# Substitutions in a minibinder against a RuvB C-terminal winged helix domain-containing protein

The target is a RuvB C-terminal winged helix domain-containing protein from Thermoprotei.

Target sequence: MPCRRSNPLDETGKAILKALNELNKPAGCKEIAEKAGLETRKVMGKIRSLLNNGFIERPEKGRYIITEKGRQAVA

Starting binder sequence: SNELEDHLEILLEDVEAGQISKEEAFSIATYAMRDYLEEVYGGSISERERRRRVREAKRLAGRFLRRLAAARQ

This is the structural model for those sequences.
Amino acid sequence: MPCRRSNPLDETGKAILKALNELNKPAGCKEIAEKAGLETRKVMGKIRSLLNNGFIERPEKGRYIITEKGRQAVA
Amino acid sequence: SNELEDHLEILLEDVEAGQISKEEAFSIATYAMRDYLEEVYGGSISERERRRRVREAKRLAGRFLRRLAAARQ
Repeated sequence: MPCRRSNPLDETGKAILKALNELNKPAGCKEIAEKAGLETRKVMGKIRSLLNNGFIERPEKGRYIITEKGRQAVA
Repeated sequence: SNELEDHLEILLEDVEAGQISKEEAFSIATYAMRDYLEEVYGGSISERERRRRVREAKRLAGRFLRRLAAARQ
């Protein structure tokens, strides 16, 4: 039986990190979705996992930025 | 803090910041709730712990829905 997609660094997670790395600034979920070519729902569904594992941080409400750990994960 | 609680709080904050609509937040929360409950029922935990987690999830969902209804768009 295939595992659920609970991995913070699955295809969706990597696309989000690459998008944030390219943006290189705090960005909202819709800007991330647009850059990553993803639905906003998919982005929001992954944000918590990326935050909890230290790949992104939230410098202010509704805006996210990649961490050094996140950059290394998609380098 | 609780993973489900954190997720629901992020959704409310993103609605208040104008990043997603109430409808989007509700949809995402529904998926988050379903995923959480699937893990609870699929996990190897005692019946007492299962009941506790289900009760807490219901409390969080109720609070989320009230706050979502009160949020401005």

All structures and binding effects described here are computed predictions rather than measurements.

## His7→Asn + Ile10→Phe + Gln19→Lys + Gly43→Ser

This mutant comes out far behind the starting design, the first reference, in the prediction. In the reference, binder His7 in helix 1 hydrogen-bonds to the backbone of target Met44, Ile10 grazes the target, and loop residue Gln19 rests against target Gly62. Binder Gly43 makes no lasting contact. The mutant cannot be placed on the target with confidence, and its substitutions cannot be judged separately.

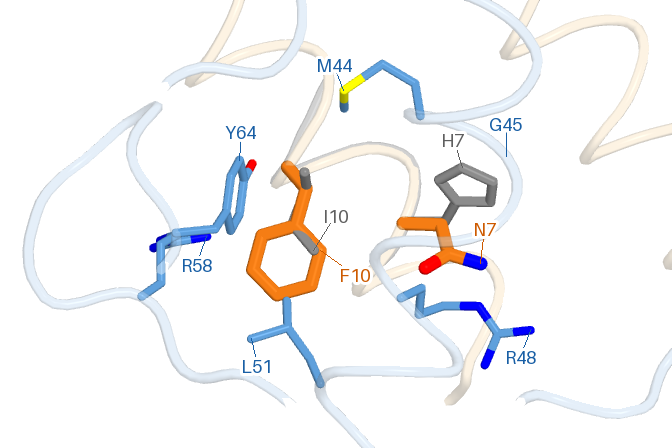
Ile10→Phe and His7→Asn, laid onto the reference pose near target Met44, Arg48 and Tyr64, with old side chains gray, new ones orange and target residues blue. Each close-up shows one of several predicted models, with close polar atoms joined by dashes; the description keeps to bonds found in a majority of the models.

## Glu3→Tyr + His7→Gln + Leu11→Tyr + Ile28→Val

Together these substitutions are predicted to be harmless but no improvement, so the reference stays. Binder position 3 trades a salt bridge with target Arg48 for packing against Arg5, and position 7 trades its hydrogen bond for contact with target Arg48. Binder Tyr11 and Val28 still cover target Met44, though helix 2 loses its packing against target Arg41. A new salt bridge from binder Asp14 to target Arg58 may help offset the losses.

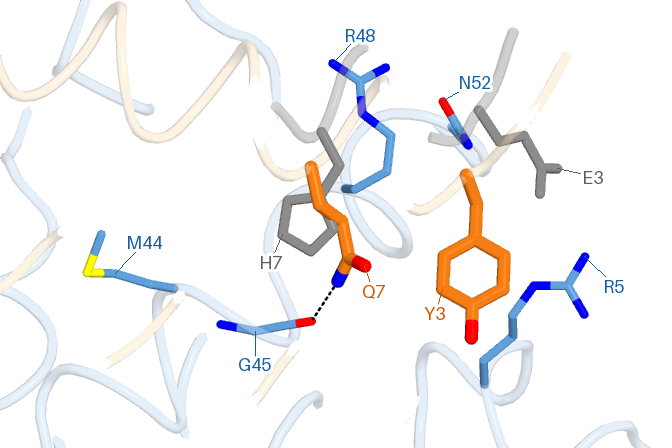
Glu3→Tyr and His7→Gln with target Arg5, Met44 and Arg48.

## Glu13→Asp

Glu13→Asp comes out ahead in the prediction and gives the new reference. The glutamate in helix 1 forms a salt bridge with target Arg58 and lies against Lys61. Aspartate keeps these contacts and also pairs with the charge of Lys61. Being one methylene shorter, it probably holds its carboxylate where both basic side chains can reach it.

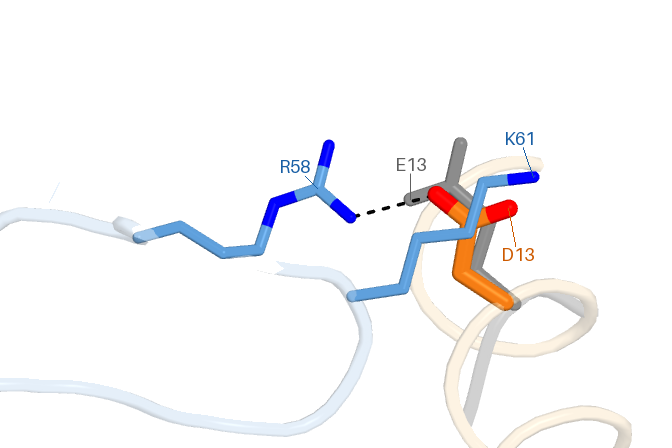
Glu13→Asp with target Arg58 and Lys61.

## Asp13→Met + Asp14→Phe

This pair is predicted to be very harmful and is dropped. In the reference, binder Asp13 pairs with target Arg58 and Lys61, while binder Asp14 touches target Met44 and hydrogen-bonds to Tyr64 and the Gly62 backbone. No reliable pose emerges for the mutant. Large nonpolar side chains cannot reproduce the polar bonds and may also crowd the site.

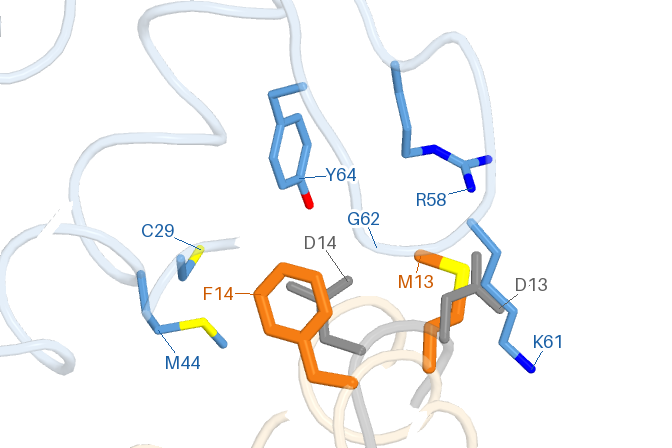
Asp13→Met and Asp14→Phe with target Met44, Arg58, Lys61 and Tyr64.

## Glu24→Lys + Ile28→Ala

The prediction puts this helix 2 mutant far behind the reference. Binder Glu24 forms a salt bridge with target Lys30, and binder Ile28 lies across target Arg41 and Met44. Once both are replaced, the binder's placement is uncertain. Lysine would set like charges face to face and alanine would remove nonpolar surface, so either could be responsible.

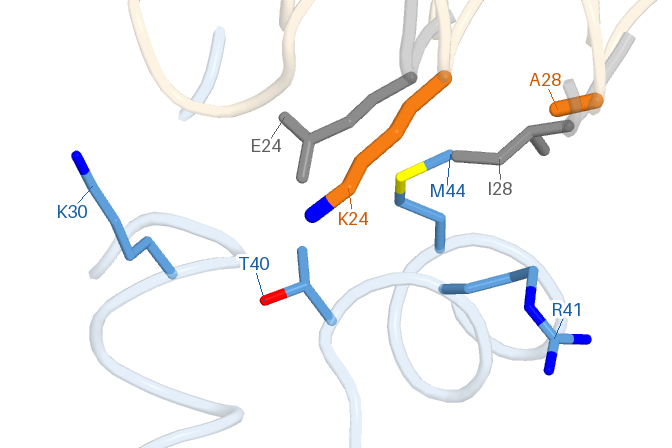
Glu24→Lys and Ile28→Ala with target Lys30, Arg41 and Met44.

## Asp14→Ser

On this reference, Asp14→Ser is predicted to be harmful and is not kept. Serine gives up the hydrogen bonds to target Gly62 and Tyr64 and only brushes Cys29 and Met44. Contacts shift along helix 1: binder His7 and Ile10 settle against target Met44, but His7 loses its hydrogen bond, and both it and binder Glu3 stop packing against target Arg48. Here the losses apparently outweigh the new packing.

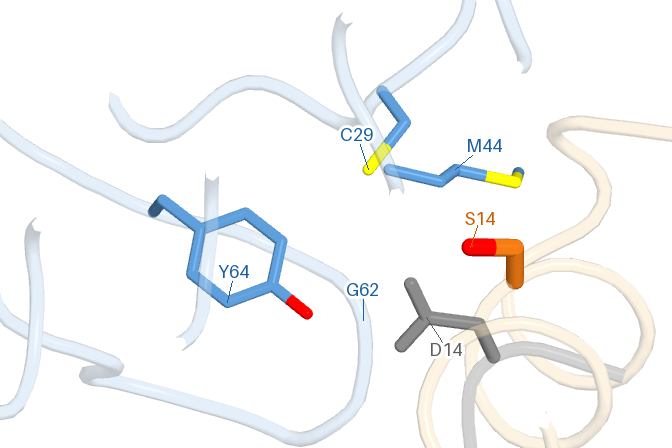
Asp14→Ser with target Cys29, Met44, Gly62 and Tyr64.

## Asp13→Glu + Gln19→Lys + Ser27→Asp + Arg48→Ala

This combination falls far behind in the prediction. It undoes the favorable shortening at position 13 and removes binder Gln19, which sits against target Gly28 and Gly62 and hydrogen-bonds to the Cys29 backbone. Binder Ser27 only skims target Arg41, and the binder's own Arg48, in helix 3, has no lasting contact. The mutant yields no dependable pose from which to read new contacts.

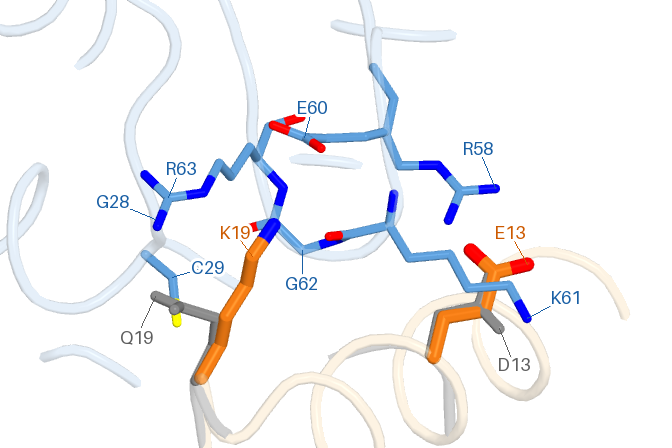
Gln19→Lys and Asp13→Glu, laid onto the reference pose near target Cys29, Arg58, Lys61 and Gly62.

## His7→Leu

His7→Leu comes out behind in the prediction, leaving the reference unchanged. Histidine hydrogen-bonds to the backbone of target Met44 and leans on Arg48, whereas leucine simply packs against Met44. In this setting, nonpolar contact seems not to repay what is lost.

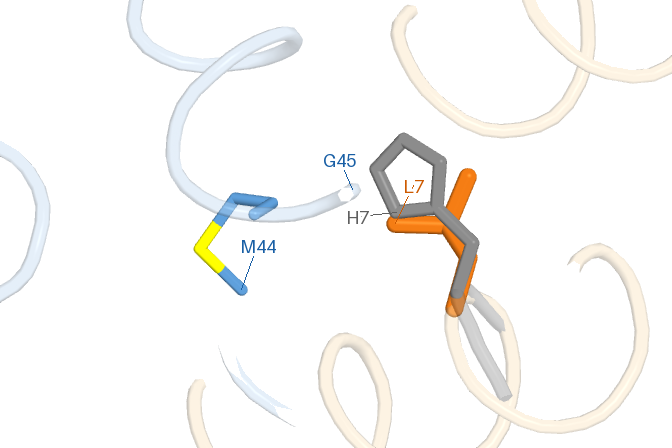
His7→Leu with target Met44 and Gly45, the old binder laid onto the new pose.

## Gln19→Lys

Gln19→Lys alone is predicted to be very harmful. The glutamine fits against target Gly28 and Gly62 and bonds to the Cys29 backbone, while the lysine mutant has no trustworthy placement. A positive charge probably suits this spot poorly, with target Lys61 and Arg63 nearby. This substitution could be enough to explain the setbacks of both earlier mutants containing it, though their other substitutions may also be harmful.

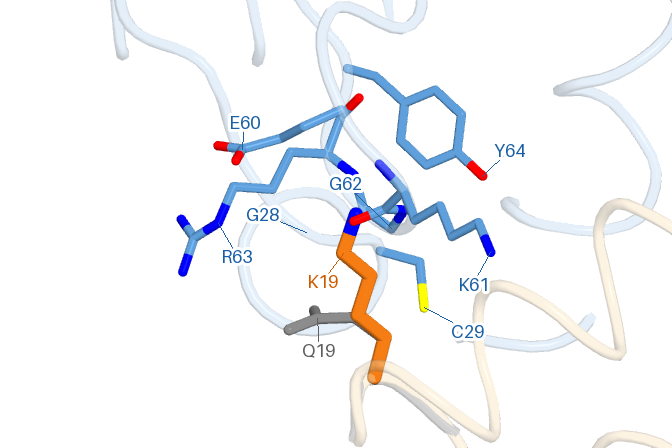
Gln19→Lys, laid onto the reference pose near target Gly28, Cys29, Lys61, Gly62 and Arg63.

## Leu11→Val + Ser27→Asn + Ala32→Ser + Arg53→Leu

The set is predicted to be helpful, and all four substitutions enter the reference. Binder position 11 grazes target Met44 before and after, position 27 loses a faint contact with target Arg41, and positions 32 and 53 make no steady contact in either design. Elsewhere, binder Ile10 and Ala17 gain packing against target Arg48 and Lys61, respectively, while binder His7 loses its hydrogen bond. The contacts do not clearly explain the gain.

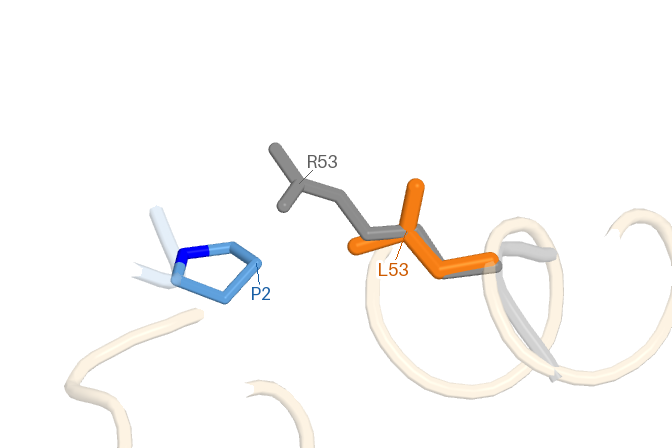
Arg53→Leu with target Pro2, the old binder laid onto the new pose.

## Ile10→Arg

With Ile10→Arg, the binder comes out far behind in the prediction. The isoleucine in helix 1 packs against target Ile47 and Arg48, and no convincing pose is found for its replacement. Arginine likely spoils a compact nonpolar contact while bringing positive charge close to target Arg48 and Arg58.

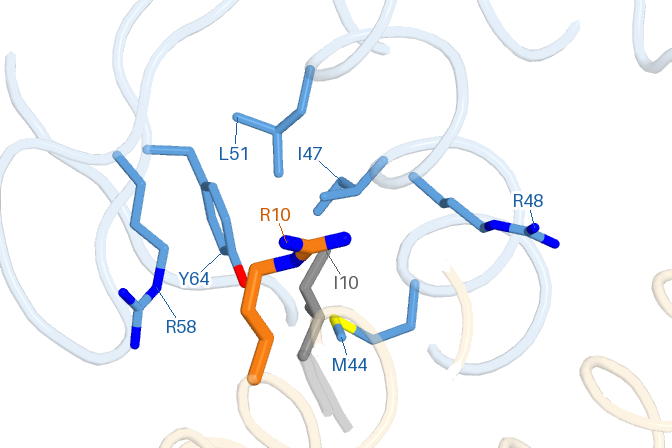
Ile10→Arg with target Met44, Ile47, Arg48 and Arg58.

## Leu4→Glu + Tyr36→Trp

These substitutions are predicted to be very harmful together. Neither original residue holds a steady contact. Binder Glu4 and Trp36 merely brush target Arg4, with Trp36 also near target Cys3, and binder Glu16 even gains a salt bridge to target Lys61. The contacts leave the loss unexplained, although disturbed packing within the binder is one possibility.

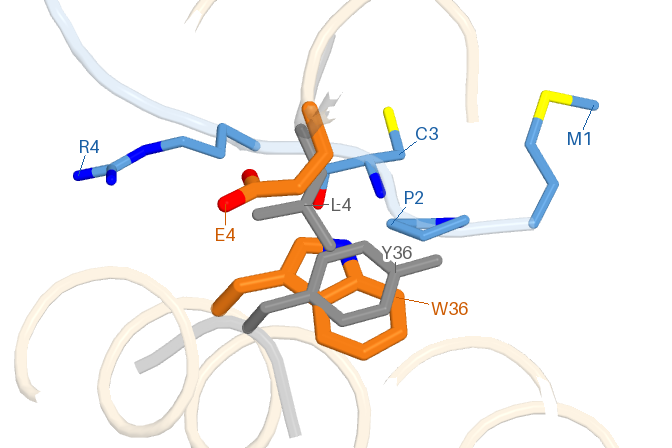
Leu4→Glu and Tyr36→Trp with target Met1, Pro2, Cys3 and Arg4.

## Val40→Ile

Val40→Ile comes out about level in the prediction and is not adopted. The valine in helix 2 touches target Pro2, and isoleucine does not maintain that contact. Binder Glu16 meanwhile pairs with target Lys61, so the lost packing may be either minor or compensated.

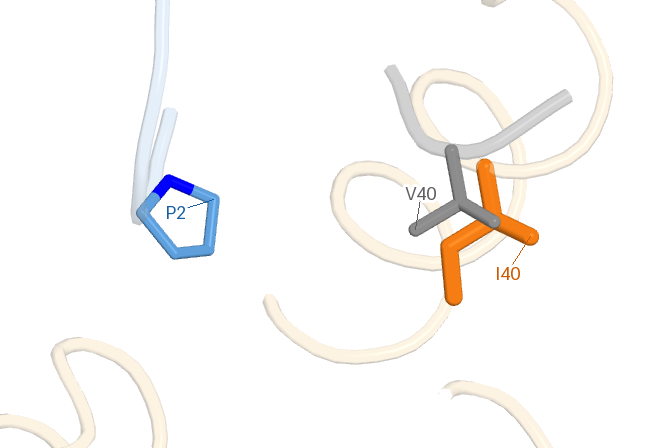
Val40→Ile with target Pro2.

## Asn2→Tyr + Asp13→Gln

The prediction places this mutant far behind the reference. Binder position 2 has no stable contact in either form. At position 13, the salt bridges to target Arg58 and Lys61 give way to a hydrogen bond with Arg58. Losing the negative charge is the likelier cause, although Asp13→Gln is not tested alone.

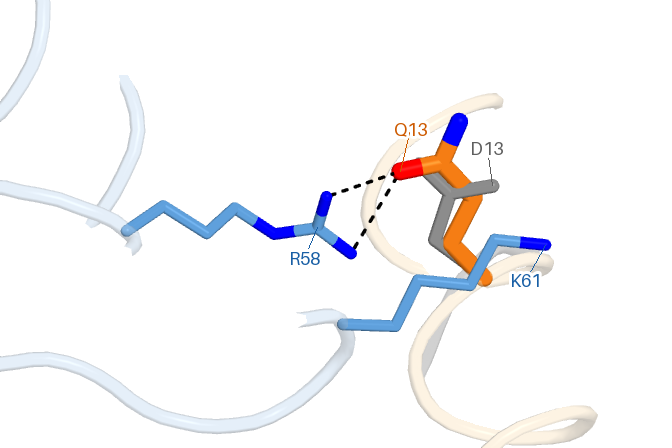
Asp13→Gln with target Arg58 and Lys61.

## Glu3→Leu + Leu4→Arg + Tyr31→Ser + Ile45→Val

This group is predicted to be harmful and is set aside. Binder position 3 loses its salt bridge to target Arg48, and the binder's new Arg4 presses a like charge against that same residue. Binder Ser31 lacks the tyrosine's contact with target Arg41, while loop position 45 stays out of the interface. The salt bridge from binder Glu24 to target Lys30 also disappears. Poorer charge matching plausibly contributes to the result.

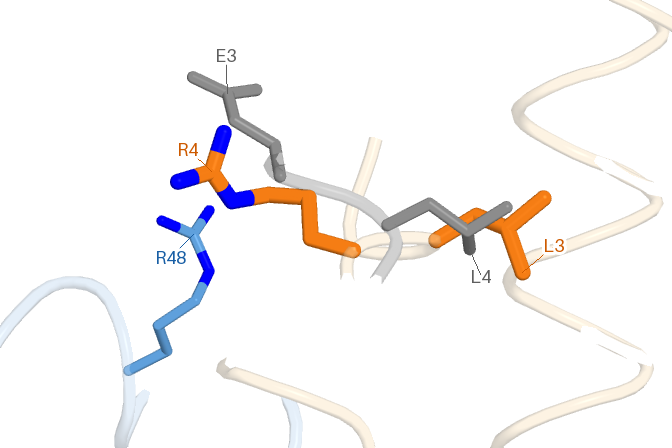
Glu3→Leu and Leu4→Arg with target Arg48, the old binder laid onto the new pose.

## Tyr36→Phe

Tyr36→Phe is predicted to be harmless, with no clear gain, so the reference keeps tyrosine. Neither ring makes steady contact from this helix 2 position, suggesting that the hydroxyl is dispensable. Binder Glu16 again pairs with target Lys61 without evident benefit.

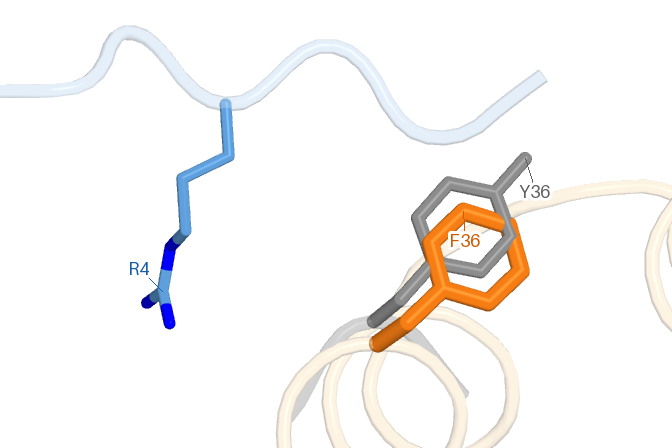
Tyr36→Phe with target Arg4.

## Asp14→Ser

This time Asp14→Ser comes out ahead in the prediction and joins the reference. Serine again loses the hydrogen bond to target Tyr64 and only grazes Cys29 and Met44. Binder His7 and Ile10 gain packing against target Met44, binder Ala17 replaces Gln19 against target Gly62, and binder Asp13 loses its salt bridge to target Lys61.

The two tests differ only in Leu11→Val + Ser27→Asn + Ala32→Ser + Arg53→Leu. With those present, binder His7 has already lost its hydrogen bond, so the repacking around a smaller serine may cost less.

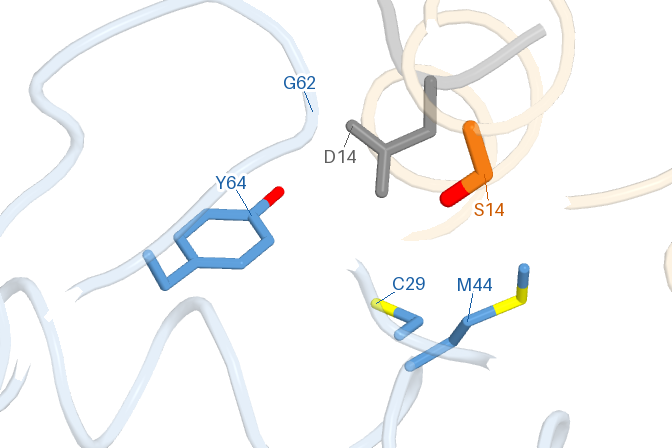
Asp14→Ser with target Cys29, Met44, Gly62 and Tyr64.

## His7→Leu + Ala17→Thr

This pair is predicted to be helpful and is carried forward. Binder His7 now only packs against target Met44, a role that leucine fills without sacrificing a hydrogen bond. Binder position 17 exchanges contacts with target Gly62 and Arg63 for packing against Lys61, which binder Glu16 also touches. Binder Gln19 moves its hydrogen bonding from the backbone of target Lys30 and Glu31 to that of Gly62. Histidine's changed role may explain why leucine is now acceptable, but the gain cannot be assigned to either substitution alone.

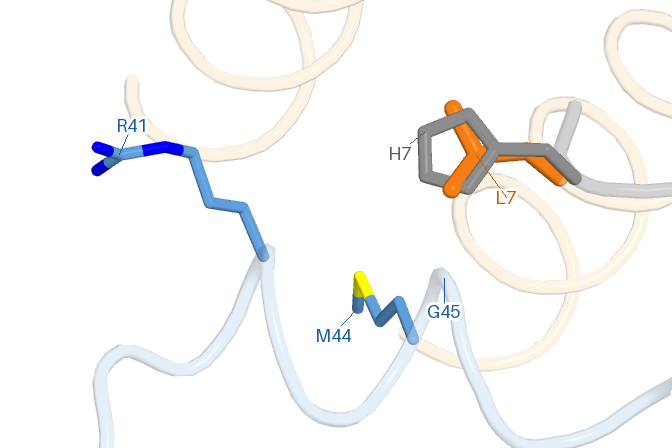
His7→Leu with target Arg41, Met44 and Gly45.

## The resulting design

The last mutant is the best overall and comes out far ahead of the start in the prediction, with a confidently modelled interface. It carries His7→Leu + Leu11→Val + Glu13→Asp + Asp14→Ser + Ala17→Thr + Ser27→Asn + Ala32→Ser + Arg53→Leu.

Final binder sequence: SNELEDLLEIVLDSVETGQISKEEAFNIATYSMRDYLEEVYGGSISERERRRLVREAKRLAGRFLRRLAAARQ

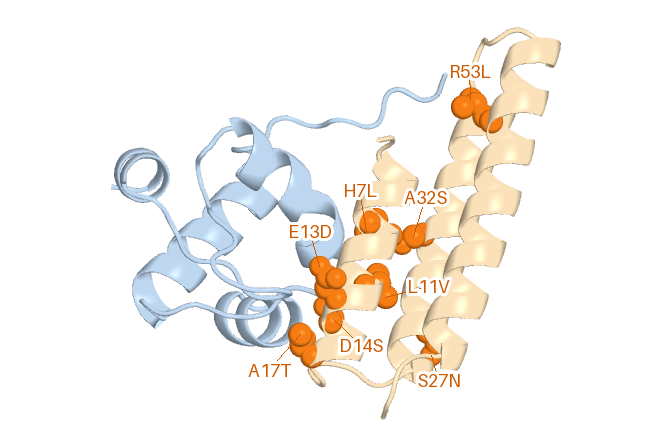
The whole final complex, with the target pale blue, the binder pale orange and side chains that differ from the start as orange spheres.

## What this target wants from a binder

The predictions favor a nonpolar center bordered by acidic side chains. Binder Leu7, Ile10, Val11 and Ile28 surround target Met44, and binder Tyr31 lies against target Arg41. Around them, binder Glu3, Asp13, Glu16 and Glu24 pair with target Arg5, Arg58, Lys61 and Lys30, respectively. Binder Tyr36, Glu39, Val40 and Leu53 meet target Pro2, and conservative changes at positions 36 and 40 make little predicted difference.

Single substitutions give the clearest guidance: the predictions favor aspartate over glutamate at binder position 13, nonpolar isoleucine over arginine at 10, and neutral, hydrogen-bonding glutamine over lysine at 19. They disfavor added positive charge facing this basic surface, as well as the combinations that remove the acid at 13 or 24. Serine at 14 and leucine at 7 appear in improved designs only alongside other changes, so their predicted value needs judging afresh as the surrounding contacts shift.